# Shaping a nanobody against SinR

The starting design is a nanobody that sits across two helical stretches of its target and the loops that follow them. That target is SinR, a helix-turn-helix transcriptional regulator from Rhodobacterales, or possibly one domain of it.

Target sequence: MKTTVKSPLRDILARNMRLLRAERGWSQEFLAAEAGVNRTYLSAVERSEQNISLDNIYKIAVALDVPAWTLLQEAKTT

Starting nanobody: QVQLQESGGGLVQPGGSLRLSCAASGTTVNMRGMGWYRQAPGKERELVASIGRRGNTYYAESVEGRFTISRDNVKNTLYLQMNSLKPEDTAMYYCRDYLSGSWGQGTQVTVSS

In silico complex, binder last:
């Protein structure tokens, strides 16, 4: 029986969001307000607990002023 | 290509004021996330203040209440008003445009008696 493979995209997004917030000094509440999403939802996204929609990824990317695809860009993996 | 040019630095006594400017070309400062950062000799670059697309602002605790970030859409310029300056504010100051990732070349601020 094969082990279920979890998508790495939730963790990649969460790490990128945390990094970009830290570079800007923004709390989760600040980013949530800029993106027009609920803070509790955004917290869950950063804990890799949400199957986030494409449209919510876009809202977050616009708020952070980055191209949306960069939020899913993985640093090198082994 | 986004280019950022800082100016307005200089030598000032403790308690004095300076206004830094960051003139942008190749982009607009309007409705754009940008920030001011500083680096003292022997230290890592640190965030001083940032402004989001909608105009919400953040300030590092060490400068809150003394510094104000703003932008002038007519002059296409980001500002940092620095009041009640302290010797620990001495650093090279840089502006950054978040979307392009570009940095300016920096302007020196020196606070000493």
């Amino acid at each position: 029986m094969k082990t279920t493979v979890k998508s790495p995209l939730r963790d990649i997004l969460a790490r990128n969001m945390r990094l970009l917030r830290a570079e800007r000094g923004w709390s989760q509440e600040f980013l949530a307000a800029e993106a027009g999403v609920n803070r509790t939802y955004l917290s869950a996204v950063e804990r890799s607990e949400q199957n986030i929609s494409l449209d919510n990824i876009y809202k977050i990317a616009v708020a952070l002023d980055v191209p949306a695809w960069t939020l899913l860009q993985e640093a090198k993996t082994t | 290509q986004v280019q950022l040019q800082e100016s307005g630095g200089g030598l000032v006594q403790p308690g004095g004021s300076l206004r830094l400017s960051c003139a942008a070309s190749g982009t607009t400062v309007n409705m754009r996330g940008m920030g001011w950062y500083r680096q003292a000799p022997g230290k890592e670059r640190e965030l001083v203040a940032s402004i989001g697309r909608r105009g919400n602002t953040y300030y590092a605790e060490s400068v809150e209440g003394r510094f104000t970030i703003s932008r002038d859409n007519v002059k296409n310029t980001l500002y940092l008003q620095m009041n009640s300056l302290k010797p620990e504010d001495t650093a090279m100051y840089y502006c950054r445009d978040y979307l392009s990732g570009s940095w300016g070349q920096g302007t020196q601020v020196t606070v000493s008696s």

Residues are numbered sequentially along each chain, without an antibody numbering scheme. All structures and outcomes here come from computation, so they are plausible predictions that no experiment has checked.

The binder's CDR2 lies along the target's Arg24, Gly25, Trp26, Phe30 and Glu34. Its CDR1, CDR2 and CDR3 converge on the target's Asp65, while CDR3 and the framework residues Tyr37 and Leu47 meet the target's Glu23 and Arg24. Each trial mutates the baseline, the best design so far.

## CDR2 and the surrounding loops

Does G52A cost anything in predicted binding? No, it brings a large gain. The binder's Gly52, in CDR2, only grazes the target's Trp26 and Glu34, whereas alanine packs against both and against Phe30. The added methyl probably fills a small gap beside the aromatic rings. G52A joins the baseline.

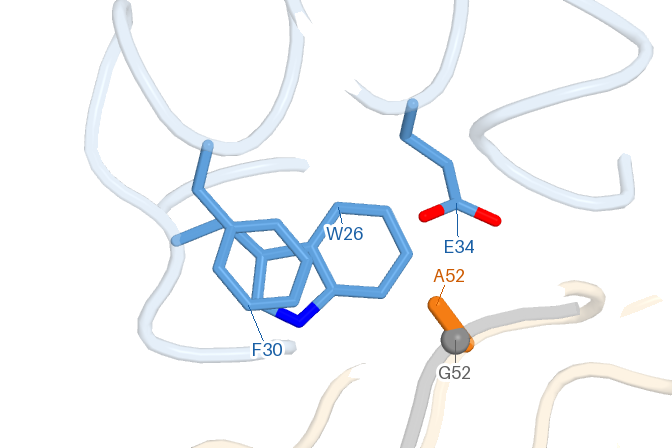
G52A with the target's Trp26, Phe30 and Glu34, showing the old side chain in gray, the new one in orange and target residues in blue. The close-ups each come from a single predicted structure, whose polar contacts are dashed; the description keeps to bonds found in a majority of the models.

What is the expected outcome of R32L/R54L/Y98L/L99Y? Probably much weaker binding, and the variant has no reliable placement on the target. In the baseline, binder Arg32 brushes the target's Asp65, Arg54 hydrogen-bonds to its Ala33 and Glu34, Tyr98 rests on its Arg24, and Leu99 covers its Asp65 to Pro67. Removing positive charges near acidic residues may contribute, but no single mutation can be blamed.

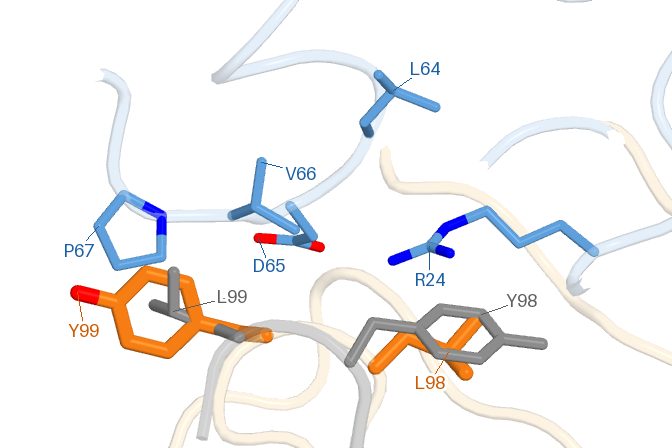
L99Y and Y98L, laid onto the baseline's pose, with the target's Arg24 and Leu64 to Pro67.

Would G33V/S50Y/T57G/Y98L help or hurt the modelled interaction? It would hurt badly, leaving no dependable pose. The binder's Gly33 bonds through its backbone to target Asp65, and Ser50 bonds to target Arg24 and Trp26, so bulkier residues may crowd these close approaches. The variant also gives up Tyr98's ring and Thr57, which only skims target Phe30.

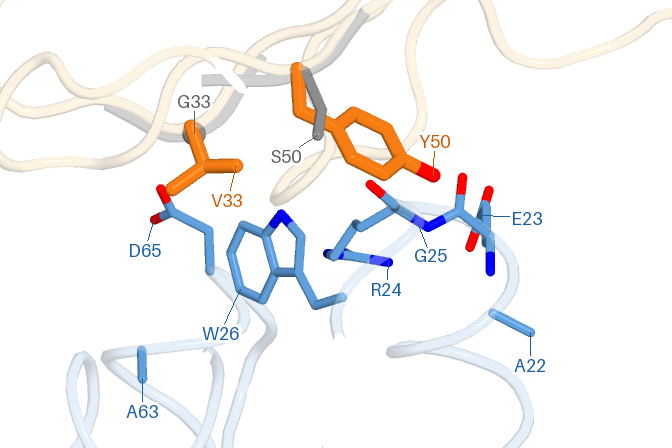
S50Y and G33V, laid onto the baseline's pose, with the target's Ala22 to Trp26, Ala63 and Asp65.

Is predicted binding lower or higher after R53M/R54N/R96Y/Y98E? Far lower, with the binder's position uncertain. Binder Arg53 and Arg96 form salt bridges with the target's Asp65 and Glu23, and Arg54 lies against its Glu34. Replacing these arginines and putting glutamate in place of Tyr98 plausibly spoils the charge match with an acidic surface.

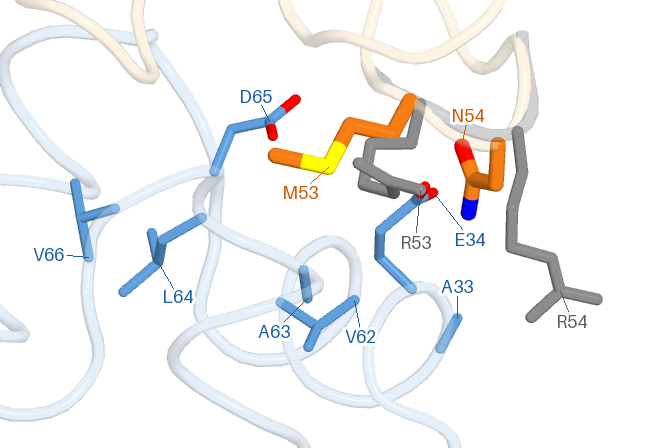
R53M and R54N, laid onto the baseline's pose, with the target's Ala33, Glu34 and Val62 to Val66.

## The Arg24 to Trp26 turn and its flanks

Is it true that Y58L and the baseline are predicted to bind about equally? No, the variant does worse. Tyr58 in the binder's CDR2 lies on the target's Gly25, and leucine keeps that contact while reaching Trp26 and Phe30. Binder Arg54 gains a salt bridge to target Glu34, though Ser50 stops packing on target Arg24. The contacts do not readily explain the loss, but a flat ring may suit the exposed glycine backbone better than a branched chain.

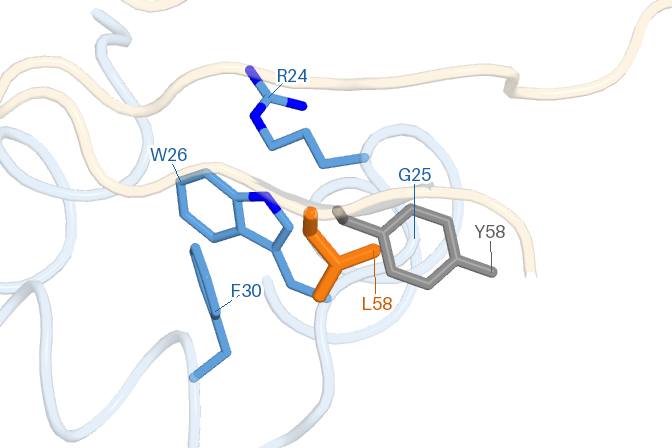
Y58L with the target's Arg24, Gly25, Trp26 and Phe30.

Does R32I/R53Y/R54Y/Y98F cost any predicted binding? Yes, a great deal, and no convincing pose emerges. The binder's Tyr98 loses only its hydroxyl, but the arginines near the target's Asp65 and Glu34 become neutral and unable to form salt bridges. Charge loss is a reasonable suspect, although this trial cannot isolate it.

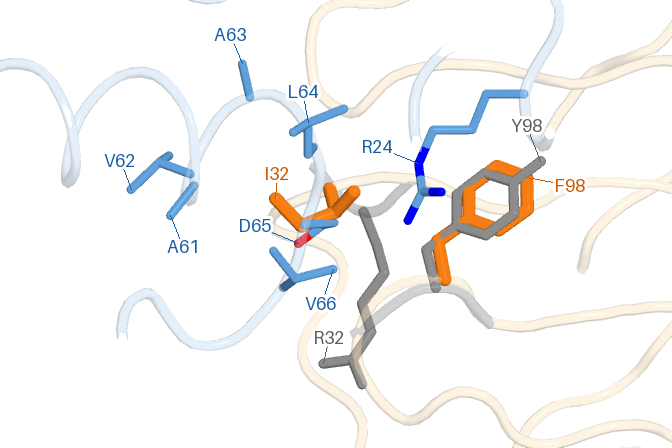
Y98F and R32I, laid onto the baseline's pose, with the target's Arg24 and Ala61 to Val66.

What should we expect from S50G? Probably a steep drop in binding. The binder's Ser50 packs on target Arg24 and hydrogen-bonds to its backbone and to Trp26, while glycine makes no lasting contact. Binder Tyr58 also shifts from the target's Gly25 to Trp26 and Phe30. The small serine hydroxyl appears to anchor this turn.

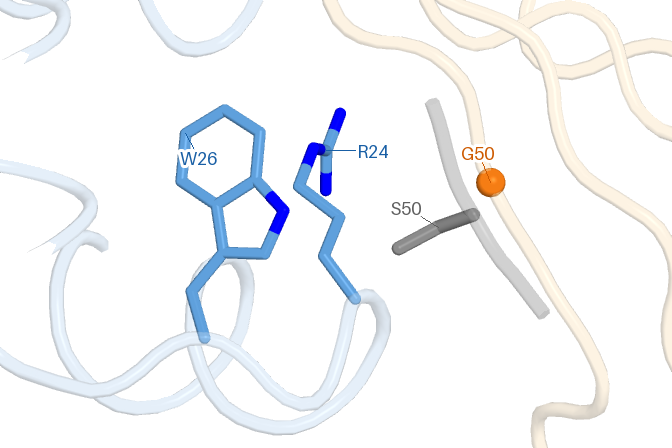
S50G with the target's Arg24 and Trp26.

Would G33A/R53I/Y58D/L99D help or hurt in the model? It would hurt greatly, and the complex has no trustworthy arrangement. Besides adding a methyl at binder position 33, it removes Arg53's salt bridge to target Asp65 and Tyr58's ring over target Gly25. Replacing Leu99 with aspartate also puts a negative charge where it could repel Asp65. Their separate effects are unknown.

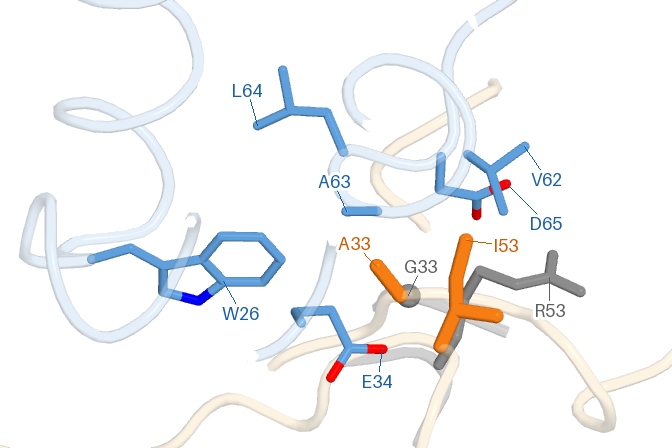
R53I and G33A with the target's Trp26, Glu34 and Val62 to Asp65.

## CDR3, between Glu23 and Pro67

Is modelled binding lower or higher after Y98Q? Much lower. The binder's Tyr98 packs on target Arg24, and glutamine keeps that contact and adds a hydrogen bond. Elsewhere, binder Arg32 gains a salt bridge to target Asp65, and Asn56 replaces Arg54 in packing on target Glu34. The added bonds do not account for the drop. Perhaps a broad aromatic face suits arginine's flat, charged group better than a flexible amide does.

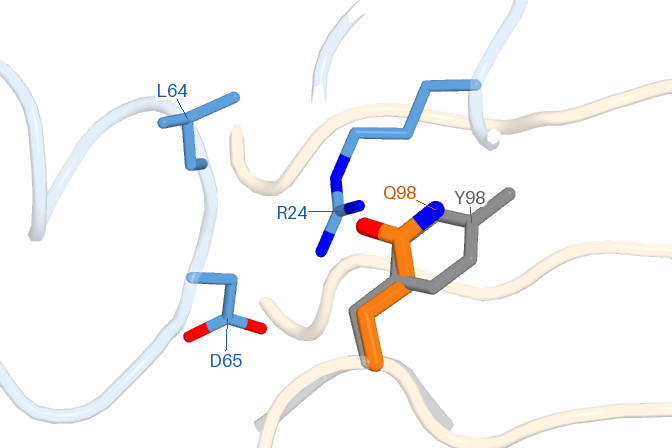
Y98Q with the target's Arg24, Leu64 and Asp65.

Are R54K/L99F and the baseline about equal in predicted binding? No, the variant binds better in the model. Binder Lys54 stays positive and against target Glu34, trading arginine's hydrogen bond to the target's Ala33 backbone for one to the Glu34 backbone. Phe99 keeps leucine's backbone bond to target Asp65 and its packing on Asp65, Val66 and Pro67, perhaps covering them more fully. Either mutation could be responsible, and both enter the baseline.

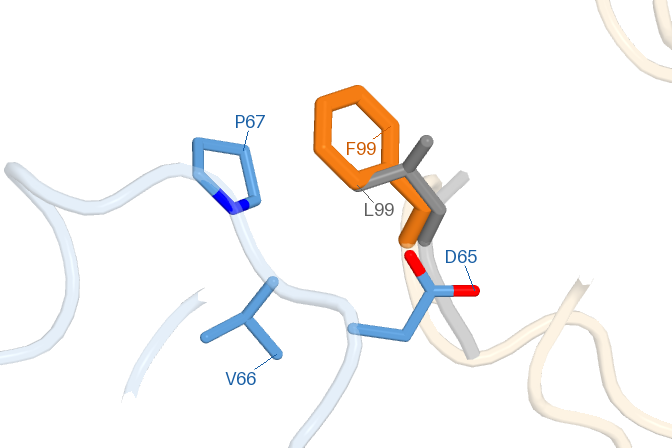
L99F with the target's Asp65, Val66 and Pro67.

Does R96G/Y98T carry a cost in computed binding? Yes, a heavy one, with no settled pose. Glycine cannot replace binder Arg96's salt bridge to target Glu23, and threonine offers target Arg24 much less surface than Tyr98 does. CDR3 probably loses its hold on this helix end.

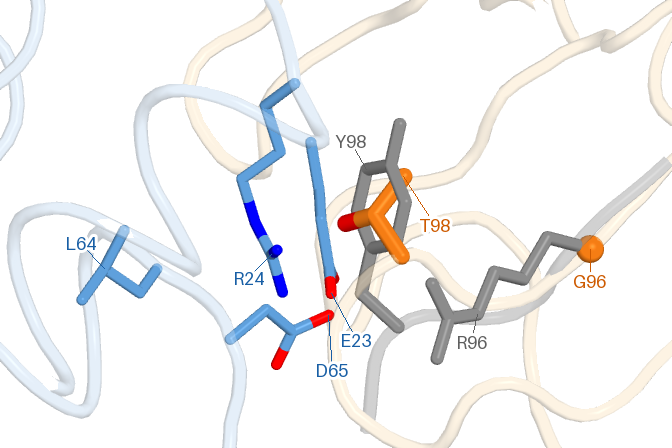
Y98T and R96G, laid onto the baseline's pose, with the target's Glu23, Arg24, Leu64 and Asp65.

What outcome is expected for G33K/Y58S/R96Q/Y98Q? Probably far weaker binding, and the binder cannot be placed reliably. Y98Q is already strongly unfavorable alone. This variant also removes the binder's ring over target Gly25 and its charge opposite target Glu23, and puts a long lysine at position 33, where the backbone approaches target Asp65.

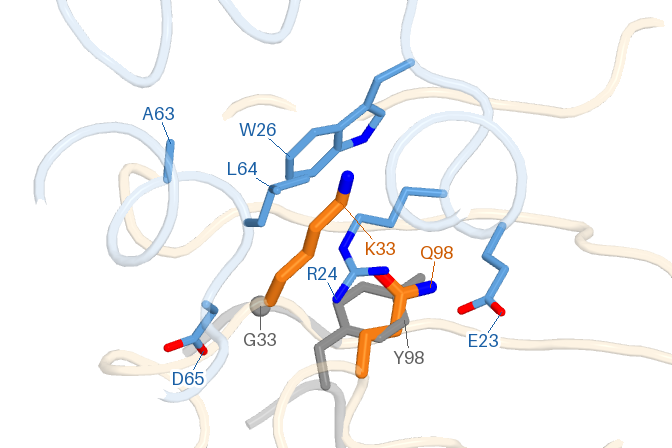
Y98Q and G33K, laid onto the baseline's pose, with the target's Glu23, Arg24, Trp26 and Ala63 to Asp65.

## CDR1 and the rim of the site

Would M31F help or hurt the predicted interaction? Neither, really. Met31 in the binder's CDR1 makes only glancing contact with target Asp65, and phenylalanine finds no consistent partner. The position seems to lie outside the working interface, and the baseline keeps methionine.

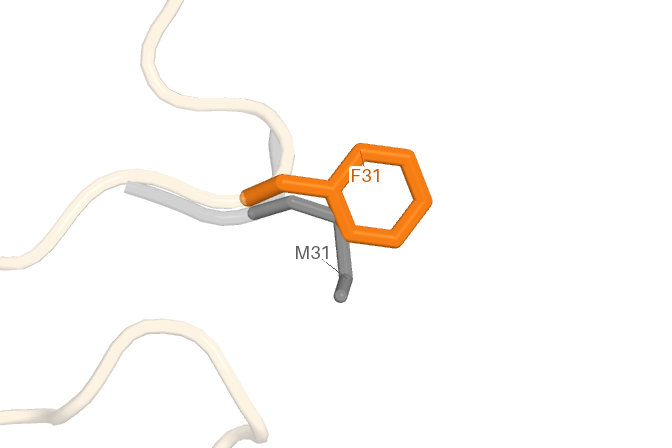
M31F, with no target residue near enough to be drawn.

Is predicted binding lower or higher after N30S/G33A/Y58H/G101N? Higher. Binder Ala33 retains glycine's backbone bond to target Asp65 and adds packing against it. His58 keeps a flat ring on target Gly25 and adds a hydrogen bond to its backbone, although binder Ser50 no longer packs on target Arg24. Binder positions 30 and 101 make no regular contact before or after. Ala33 and His58 are thus the likelier contributors, but neither is tested alone. All four mutations are carried forward.

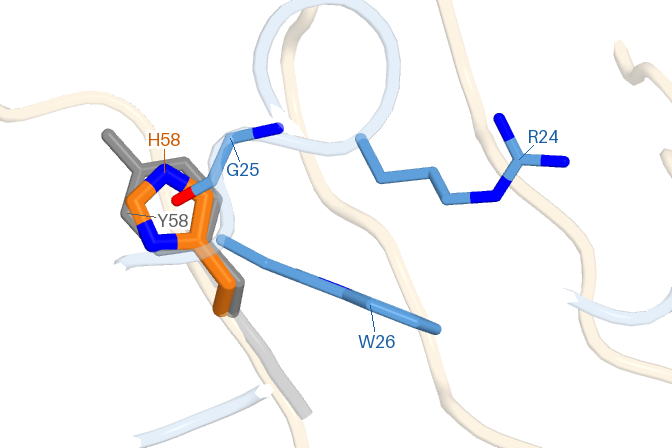
Y58H with the target's Arg24, Gly25 and Trp26.

## The side chains facing Arg24 and Glu34

Is it true that Y98D roughly matches the baseline in computed binding? No, it falls short. Aspartate at binder position 98 still packs on target Arg24 and adds a salt bridge, but binder Arg96 now sits close to Arg24, positive against positive. That repulsion and the missing ring may outweigh the new pairing. As with glutamine, an extra polar bond does not make up for tyrosine.

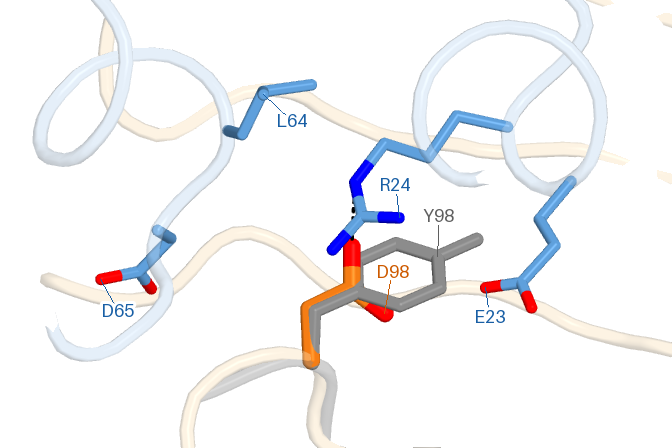
Y98D with the target's Glu23, Arg24, Leu64 and Asp65.

Does N56I cost anything in predicted binding? No, it holds about level. Asn56 in the binder's CDR2 packs on target Phe30 and hydrogen-bonds to Glu34, while isoleucine keeps only the packing. Either the bond contributes little or a more hydrophobic contact compensates. The baseline retains asparagine.

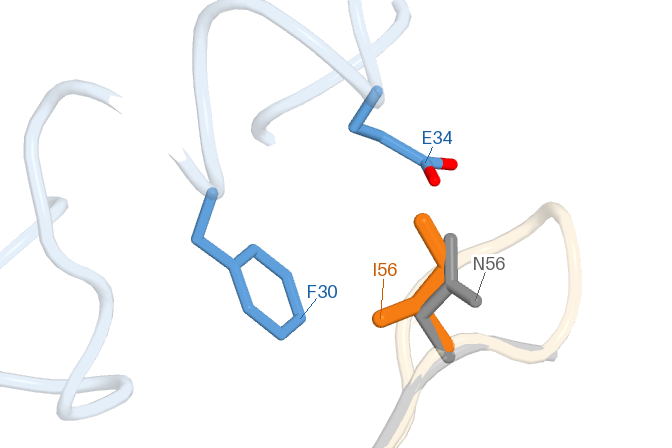
N56I with the target's Phe30 and Glu34.

## What the target asks of a binder

The best design carries N30S/G33A/G52A/R54K/Y58H/L99F/G101N. It is predicted to bind far better than the starting nanobody, with a confidently modelled interface.

Final nanobody: QVQLQESGGGLVQPGGSLRLSCAASGTTVSMRAMGWYRQAPGKERELVASIARKGNTHYAESVEGRFTISRDNVKNTLYLQMNSLKPEDTAMYYCRDYFSNSWGQGTQVTVSS

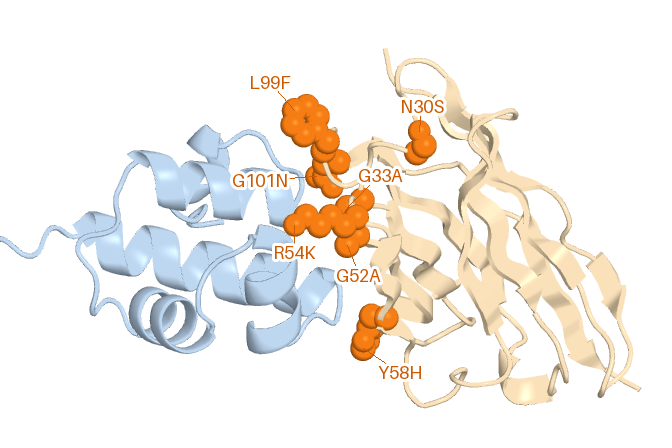
The final complex, with the target in pale blue, the binder in pale orange and side chains that differ from the start as orange spheres.

The predictions favor small, close-fitting residues at the center. The clearest cases are binder Ala52, against the target's Trp26, Phe30 and Glu34, and Ser50, bonded to its Arg24 backbone and Trp26. Binder Ala33 also fits against target Asp65.

Around this center, they favor rings: binder Tyr98 on target Arg24 and, with less direct evidence, His58 on target Gly25 and Phe99 along target Asp65 to Pro67. Positive side chains face the target's acids, with binder Arg32 and Arg53 at Asp65, Lys54 at Glu34 and Arg96 at Glu23. These charges are removed only alongside other mutations, so their individual worth is uncertain. Binder positions 31 and 56 tolerate the substitutions tried.

The predictions argue against losing the serine at binder position 50, putting leucine at 58, exchanging Tyr98 for glutamine or aspartate, or stripping several interface charges and rings at once. On this surface, a new hydrogen bond or salt bridge does not by itself mean better predicted binding.